# Substitutions in a nanobody against a bacterial antibiotic biosynthesis monooxygenase

The target is a bacterial antibiotic biosynthesis monooxygenase: MGRVSLVVTIGFEPESKAEILRALLEHRARCLRDEPGTLQFEVMVPAEDACKLVLFELYADASALAAHSQGPSIGLYRKDVAGKITTSVKYTCTMGDEPTPR

The starting nanobody, numbered sequentially along its chain, is: QVQLQESGGGLVQAGGSLRVSCAASGRIPDINAMAWFRQAPGKEREFLAAMNDFGNTKYGDSVRGRFTISRDYAKNSVDLQLDGLRPEDTAVYYCAANLNTFDVYRASAVEYWGQGTQVTVSS

Co-folded model of the target and the binder:
């Protein structure tokens, strides 16, 4: 029963960046406030690529990730950015300093 | 590891409608994109529709305007509403999912497949 992390790169047209970043930061704030199992949520802005954002998210366990994925905040975020995120690469990880789940 | 279970297939008359559904389960069911394909006897799997985790959709040319994909993120499920069905739509309909990428548009890039559900359209 170990922590789960996500490393996510999302892509979009550069005209959408300000709106997506605003919505994502609001989503982050709600998650950190309202979801006890959401331990860390970082939104990173690439220095030289206007078409991308990079996220790091950390959850207490798989149930916490499921609660986040089914929660009200991600629903609001999806509405805010509907149709604007055109590419994504997501790595769902366990933590390398923790035992492999049986 | 993700398991995909399709449902909703069956026999329907030409011009009719059908809704096929797919539910994903697994230890870490955080799905980046889901899609539907179909395969008629003797043919390769054909891409029909996809939706990523943020609602962006793509449709195959042969079904554009007739089929509608939707996702229920709380249930980790994806539906395909099949309208205006024709005998040529008769096939096994397969659910597809990728955990890591959005690239569910080509069968060779799909990470996980369901078992399929039969749709048969009578004239």
């Amino acid at each position: 029963m170990g922590r789960v992390s996500l490393v996510v790169t999302i892509g979009f047209e550069p005209e959408s960046k300000a709106e997506i970043l605003r919505a994502l930061l609001e989503h982050r704030a709600r998650c950190l406030r309202d979801e006890p199992g959401t331990l860390q949520f970082e939104v990173m802005v690439p220095a030289e690529d206007a078409c991308k954002l990079v996220l790091f998210e950390l959850y207490a366990d798989a149930s916490a990730l499921a609660a986040h994925s089914q929660g009200p905040s991600i629903g609001l975020y999806r509405k805010d950015v509907a149709g604007k995120i055109t590419t994504s690469v997501k790595y769902t990880c366990t933590m390398g300093d923790e035992p492999t789940p049986r | 590891q993700v398991q995909l279970q399709e449902s909703g297939g069956g026999l329907v008359q030409a011009g009719g409608s059908l809704r096929v559904s797919c539910a994903a389960s697994g230890r870490i069911p955080d799905i980046n994109a889901m899609a539907w394909f179909r395969q008629a006897p003797g043919k390769e799997r054909e891409f029909l529709a996809a939706m990523n985790d943020f609602g962006n959709t793509k449709y195959g040319d042969s079904v554009r305007g007739r089929f509608t994909i939707s996702r229920d993120y709380a249930k980790n499920s994806v539906d395909l509403q099949l309208d205006g069905l024709r005998p040529e739509d008769t096939a096994v309909y397969y659910c597809a999912a990728n955990l890591n990428t959005f690239d569910v548009y080509r069968a060779s890039a799909v990470e996980y497949w369901g078992q399929g559900t039969q749709v048969t359209v009578s004239s």

All structures and binding changes described here are computational predictions, not measurements.

## Step 1: G55→E

With G55→E in CDR2, predicted binding is much stronger. Glycine makes no steady contact, whereas glutamate rests against A82 in a target loop. The binder's F54 also gains contact with target R78, although its N56 loses a hydrogen bond to the target's I85 backbone. The benefit may come from a closer fit of CDR2, since E55 forms no salt bridge. This variant becomes the current lead.

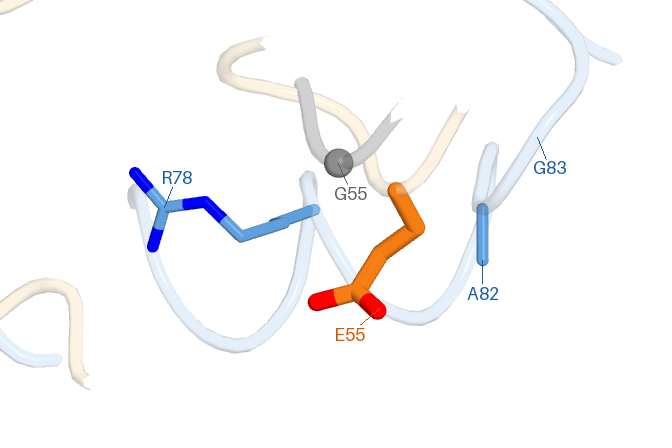
G55→E near target R78, A82 and G83, with the old side chain in gray, the new one in orange and target residues in blue. Only one of the repeated predictions is pictured each time, with dashes for its possible hydrogen bonds; the text goes by what most predictions agree on, which may be fewer bonds.

## Step 2: F102→D

F102→D in CDR3 brings a large predicted gain. Phenylalanine lies across target I85 through S88. Aspartate touches only T87 and S88, but hydrogen-bonds to the S88 backbone, including through its own main chain. The binder's N32 now bonds to S88 too, and its D53 forms a salt bridge with target K90. This strand seems to favor polar partners over a bulky ring. D102 is kept.

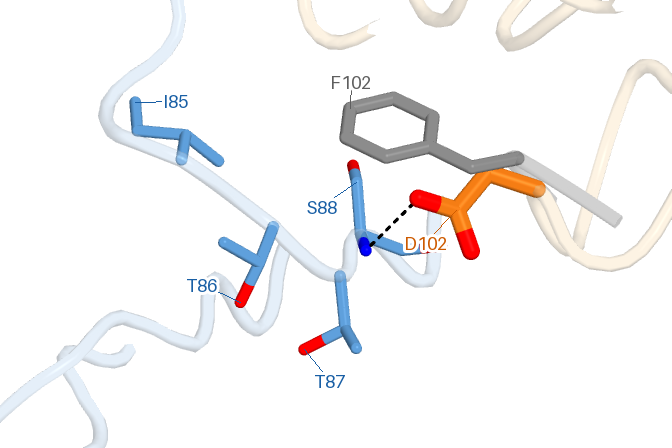
F102→D beside target I85, T86, T87 and S88.

## Step 3: N100→S

N100→S in CDR3 leaves predicted binding essentially unchanged. Both residues pair with target K90 through a backbone-to-backbone hydrogen bond, which needs no particular side chain. The current lead retains N100.

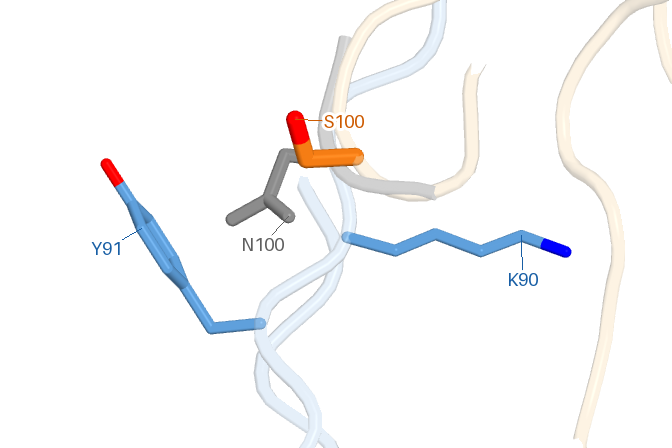
N100→S beside target K90 and Y91.

## Step 4: N32→F

N32→F in CDR1 is predicted to be severely damaging. Asparagine hydrogen-bonds to both the side chain and backbone of target S88. Phenylalanine covers S88, V89 and K90 but cannot replace those bonds, and binder D53 loses its salt bridge to K90. The added surface apparently does not repay the lost polar contacts, and N32 stays.

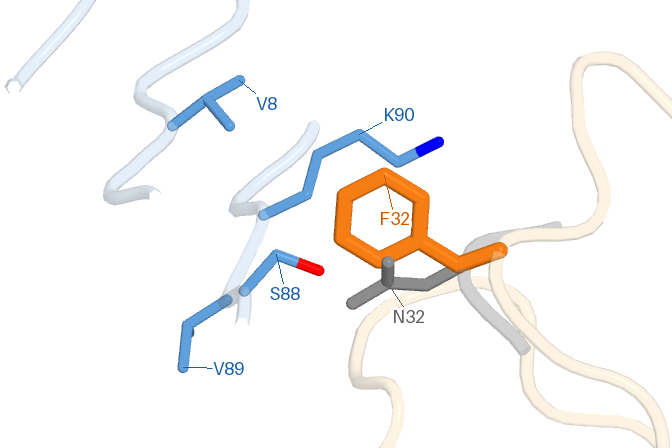
N32→F near target V8, S88, V89 and K90.

## Step 5: N56→Y

The CDR2 substitution N56→Y outperforms the current lead in silico. Asparagine touches target T86 and hydrogen-bonds to the G83 backbone. Tyrosine gives up that bond and lies against both residues. Because glycine has no side chain, G83 may offer an open surface for a larger neighbor. Y56 is carried forward.

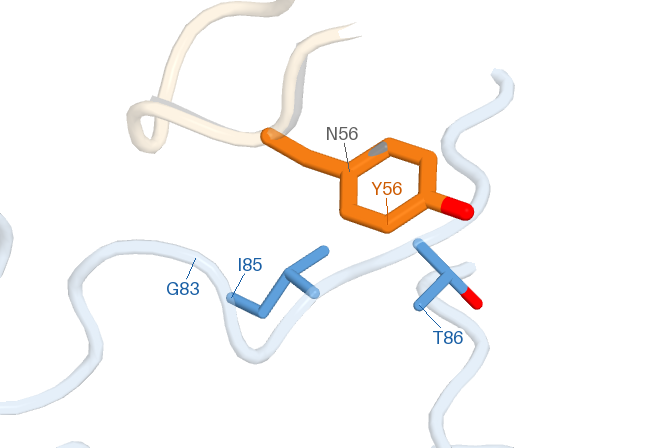
N56→Y beside target G83, I85 and T86.

## Step 6: N52→I

Predicted binding is far weaker with N52→I in CDR2. Asparagine hydrogen-bonds to the backbone of target I85, while isoleucine only grazes T86 and S88. Binder D53 also loses its hydrogen bond and salt bridge to target R78, and F54 leaves I85, although N100 gains contact with target Y91. N52 probably helps position its whole loop, and it is retained.

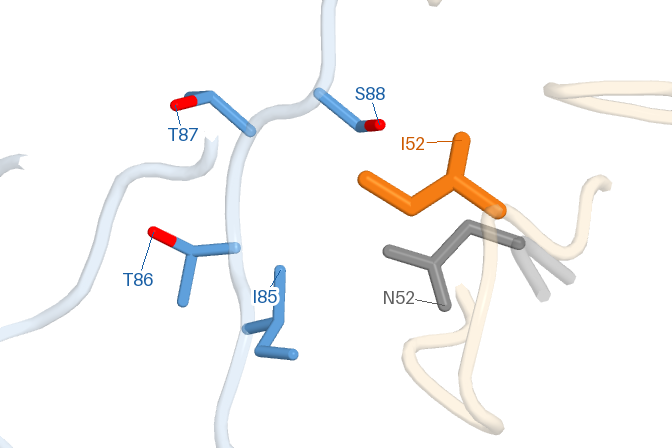
N52→I near target I85, T86, T87 and S88.

## Step 7: N32→D

N32→D in CDR1 gives a large predicted loss. Aspartate forms a salt bridge with target K90 but drops the hydrogen bonds to S88. Binder D53 loses its own K90 bridge and its backbone hydrogen bond to target R78, and framework Y73 leaves R78. Aspartate matches asparagine in size but lacks its amide donor, which suggests that N32 is valued for its hydrogen bonding. The substitution is dropped.

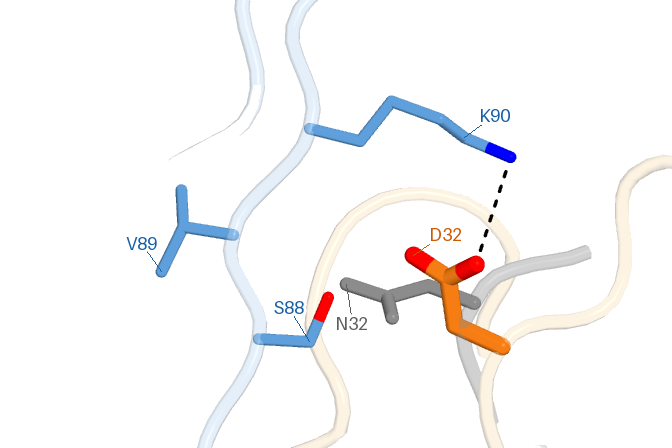
N32→D beside target S88, V89 and K90.

## Step 8: D53→S + F54→L + L99→N

Combining D53→S + F54→L in CDR2 with L99→N in CDR3 underperforms badly in silico. Serine keeps the backbone hydrogen bond to target R78 but loses the salt bridges to R78 and K90. Leucine still touches Y77 and I85 and pairs with the G83 backbone, but no longer reaches R78 or V81. Position 99 only brushes K90 either way.

New contacts from binder D30 to K90 and from E55 to R78 do not compensate. Lost charge pairing and reduced packing are both plausible causes, but this step cannot separate them. None of the three is kept.

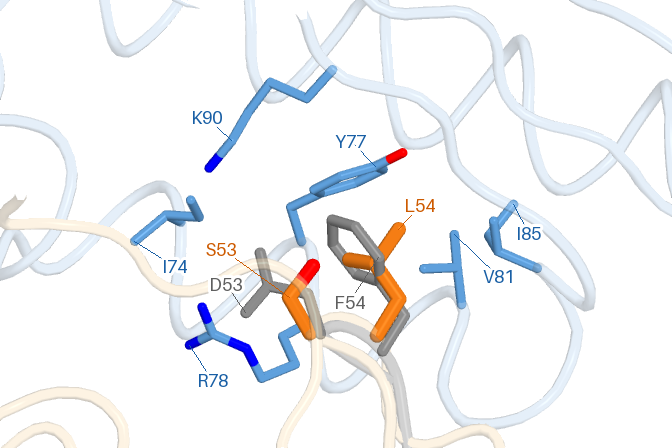
D53→S + F54→L near target I74, Y77, R78, V81, I85 and K90.

## Step 9: P29→D + L99→R + N100→M

P29→D + L99→R + N100→M, spanning CDR1 and CDR3, is predicted to be advantageous. Proline only skims target L65, whereas aspartate sits against L65, A66 and S69 on that helix and hydrogen-bonds to S69. R99 lightly touches K90 and T92. Methionine gives up asparagine's extra bond to the K90 backbone, keeps the main-chain pairing and adds packing on Y91.

Binder D30 and I31 also gain hydrogen bonds, to target T92 and K90 respectively. The broader interface may explain the gain, though no single substitution can be credited. All three enter the current lead.

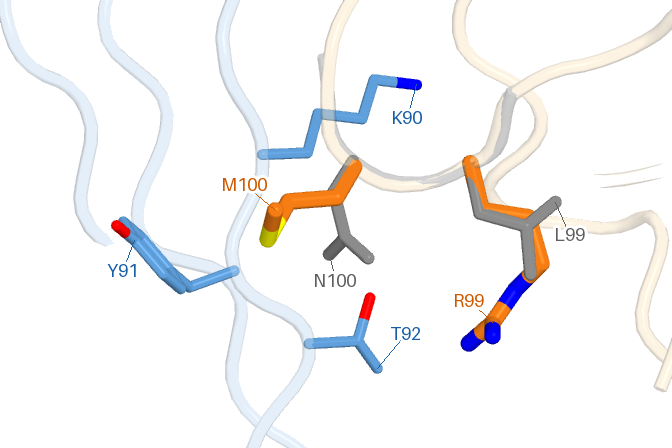
L99→R + N100→M beside target K90, Y91 and T92.

## Step 10: I31→E

With I31→E in CDR1, predicted binding drops sharply. Isoleucine takes part in a backbone hydrogen bond with target K90, while glutamate bonds to S88 instead. Binder D29 also loses its contacts with target L65, A66 and S69. This suggests that the charged side chain unseats CDR1, and I31 remains.

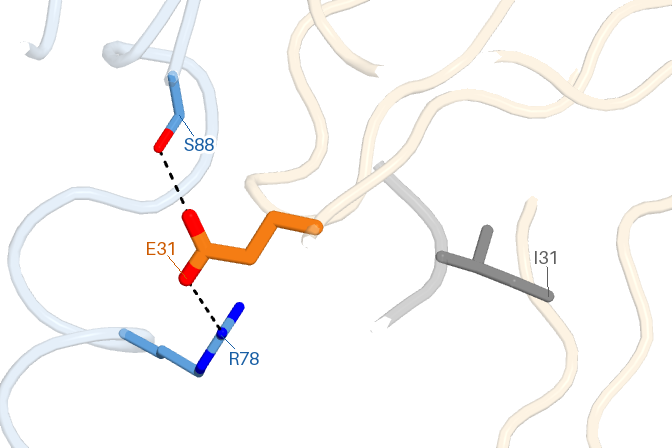
I31→E near target R78 and S88, with the old binder laid onto the new pose.

## Step 11: Y56→R

Y56→R in CDR2 is predicted to be tolerated, with no clear gain. Arginine covers target G83 and T86 as tyrosine does, and adds a hydrogen bond to the G83 backbone. Both outsize the original asparagine, so reach may matter more here than aromatic character. Y56 stays.

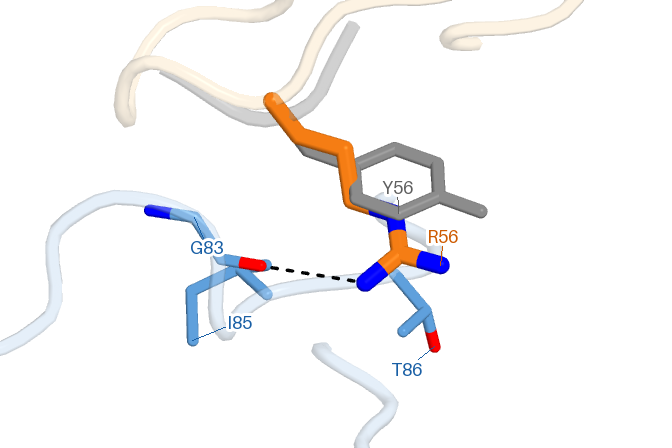
Y56→R beside target G83, I85 and T86.

## Step 12: Y105→K

Y105→K in CDR3 is neutral in silico. Neither residue makes steady contact with the target, which probably explains why exchanging a ring for a positive charge matters so little. The current lead keeps Y105.

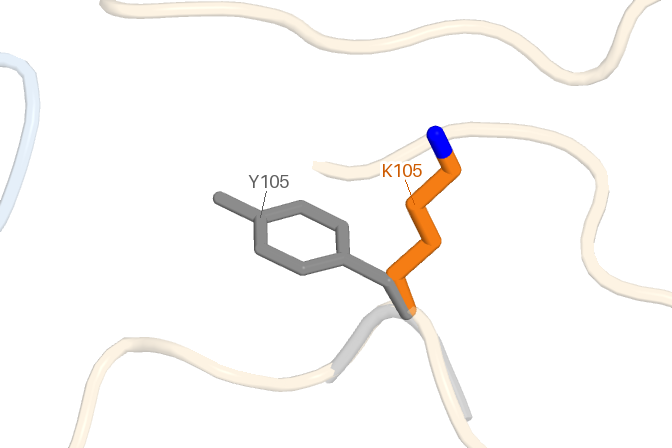
Y105→K, with no target residue close enough to be drawn.

## Step 13: D102→L

A heavy predicted loss follows D102→L in CDR3. Leucine still touches target T87 and S88, but the hydrogen bonds to the S88 backbone disappear, and binder D29 comes away from the L65–S69 helix. Phenylalanine and leucine have now both fared much worse than aspartate here, pointing to a need for hydrogen bonding at this strand. D102 is retained.

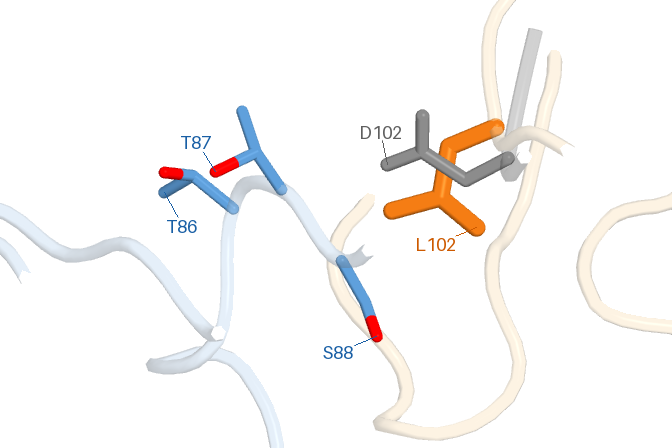
D102→L beside target T86, T87 and S88.

## Step 14: D29→S

Predicted binding is about the same with D29→S in CDR1. Serine touches only target L65, giving up A66 and the hydrogen bond to S69. These helix contacts therefore seem dispensable, and their loss in steps 10 and 13 may be a symptom of wider disruption. D29 stays in place.

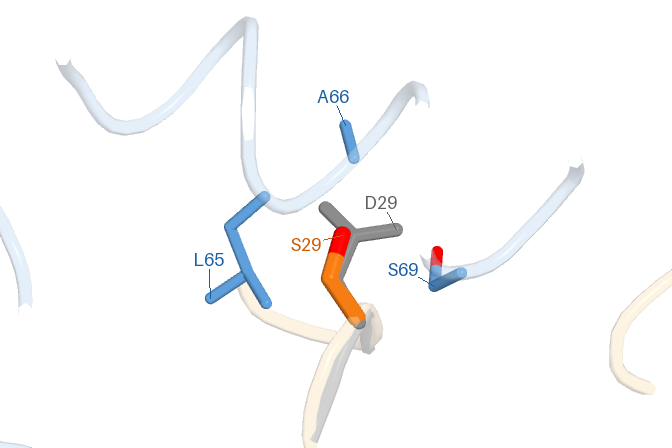
D29→S beside target L65, A66 and S69.

## Step 15: R27→L

R27→L in CDR1 makes no appreciable predicted difference. Arginine has only a glancing contact with target T92, and leucine has no steady contact, so there appears to be little to lose. R27 is left as it is.

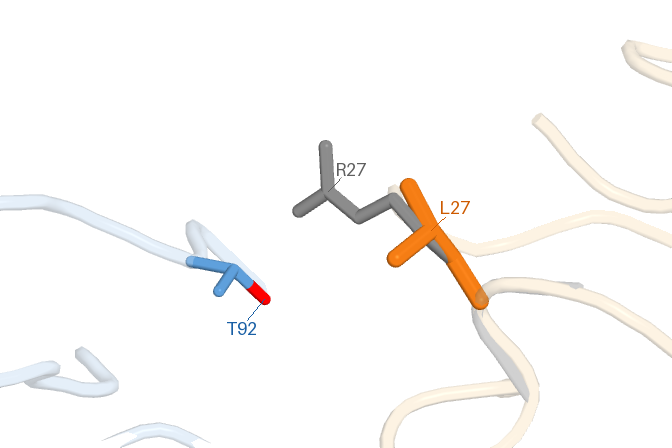
R27→L near target T92.

## Step 16: D29→N

D29→N in CDR1 performs on a par with the current lead in silico. Asparagine preserves the packing on target L65, A66 and S69 and the hydrogen bond to S69. Like the serine result, this suggests that position 29 needs no negative charge. The substitution is not adopted.

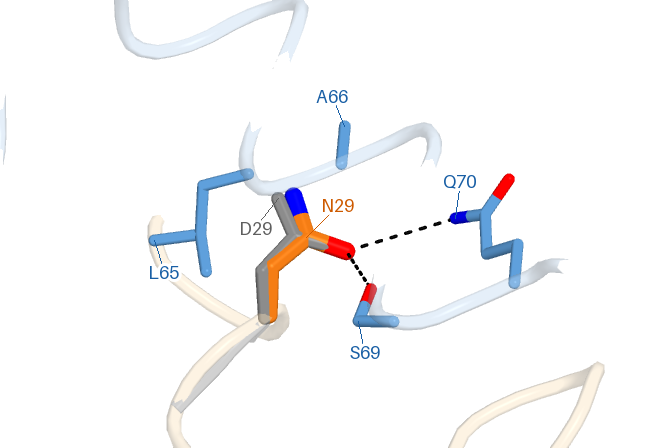
D29→N beside target L65, A66, S69 and Q70.

## Step 17: N32→Q + D53→L + E55→I

N32→Q + D53→L + E55→I, across CDR1 and CDR2, makes predicted binding far weaker. The variant cannot be placed reliably on the target, so its contacts are unknown. It replaces the residues that hydrogen-bond to target S88, form salt bridges with R78 and K90, and rest on A82. Any of these changes could contribute, and none is kept.

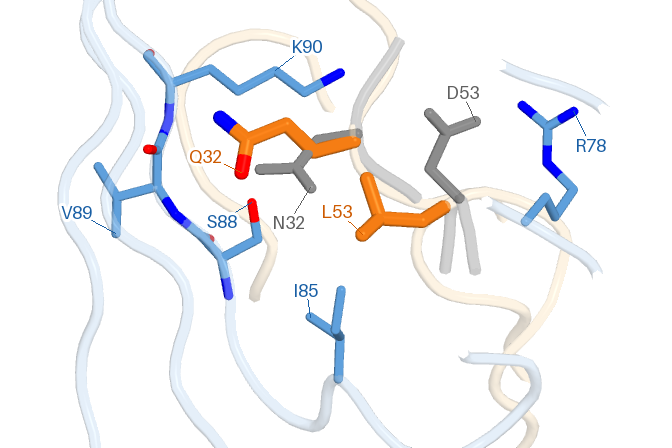
N32→Q + D53→L near target R78, I85, S88, V89 and K90, with the variant laid onto the earlier design's pose.

## The resulting design

The best design overall comes from step 9 and carries P29→D + G55→E + N56→Y + L99→R + N100→M + F102→D. Its predicted binding is much stronger than that of the starting nanobody, and its interface is modelled with confidence.

Its sequence is: QVQLQESGGGLVQAGGSLRVSCAASGRIDDINAMAWFRQAPGKEREFLAAMNDFEYTKYGDSVRGRFTISRDYAKNSVDLQLDGLRPEDTAVYYCAANRMTDDVYRASAVEYWGQGTQVTVSS

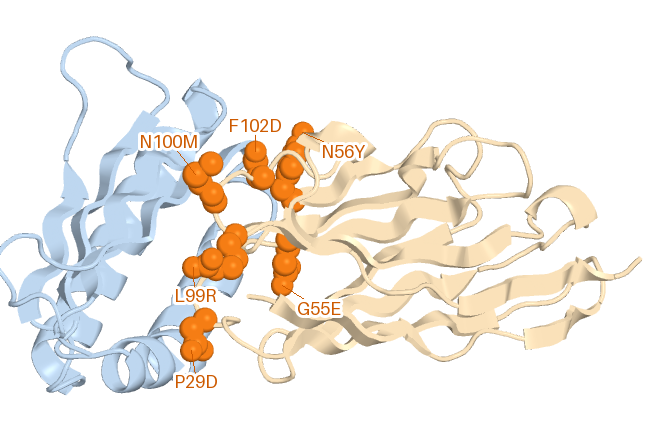
The final complex, with the target in pale blue, the binder in pale orange and side chains that differ from the start as orange spheres.

## What this target wants from a binder

The predictions favor hydrogen bonding along the target's I85–T92 stretch, especially to its backbone. The clearest preferences are for short polar side chains: binder N52 facing I85, and N32 and D102 facing S88. Binder positions 31 and 100 add backbone bonds to K90. Isoleucine suits 31, while 100 appears more accommodating.

Around the target's Y77–V81 helix and the following loop, the favored arrangement has an acidic D53 between R78 and K90, and an aromatic F54 against Y77, R78, V81 and I85, although neither was substituted alone. Glutamate is preferred to glycine at binder position 55, beside A82, and a large residue such as tyrosine or arginine suits 56, over G83 and T86. Binder positions 27, 29 and 105 tolerate the alternatives tried.

The predictions argue against hydrophobic replacements at binder positions 32, 52 and 102, and against acidic ones at 31 and 32. Extra packing or a new salt bridge is unlikely to help if it costs the hydrogen bonds at this interface's center.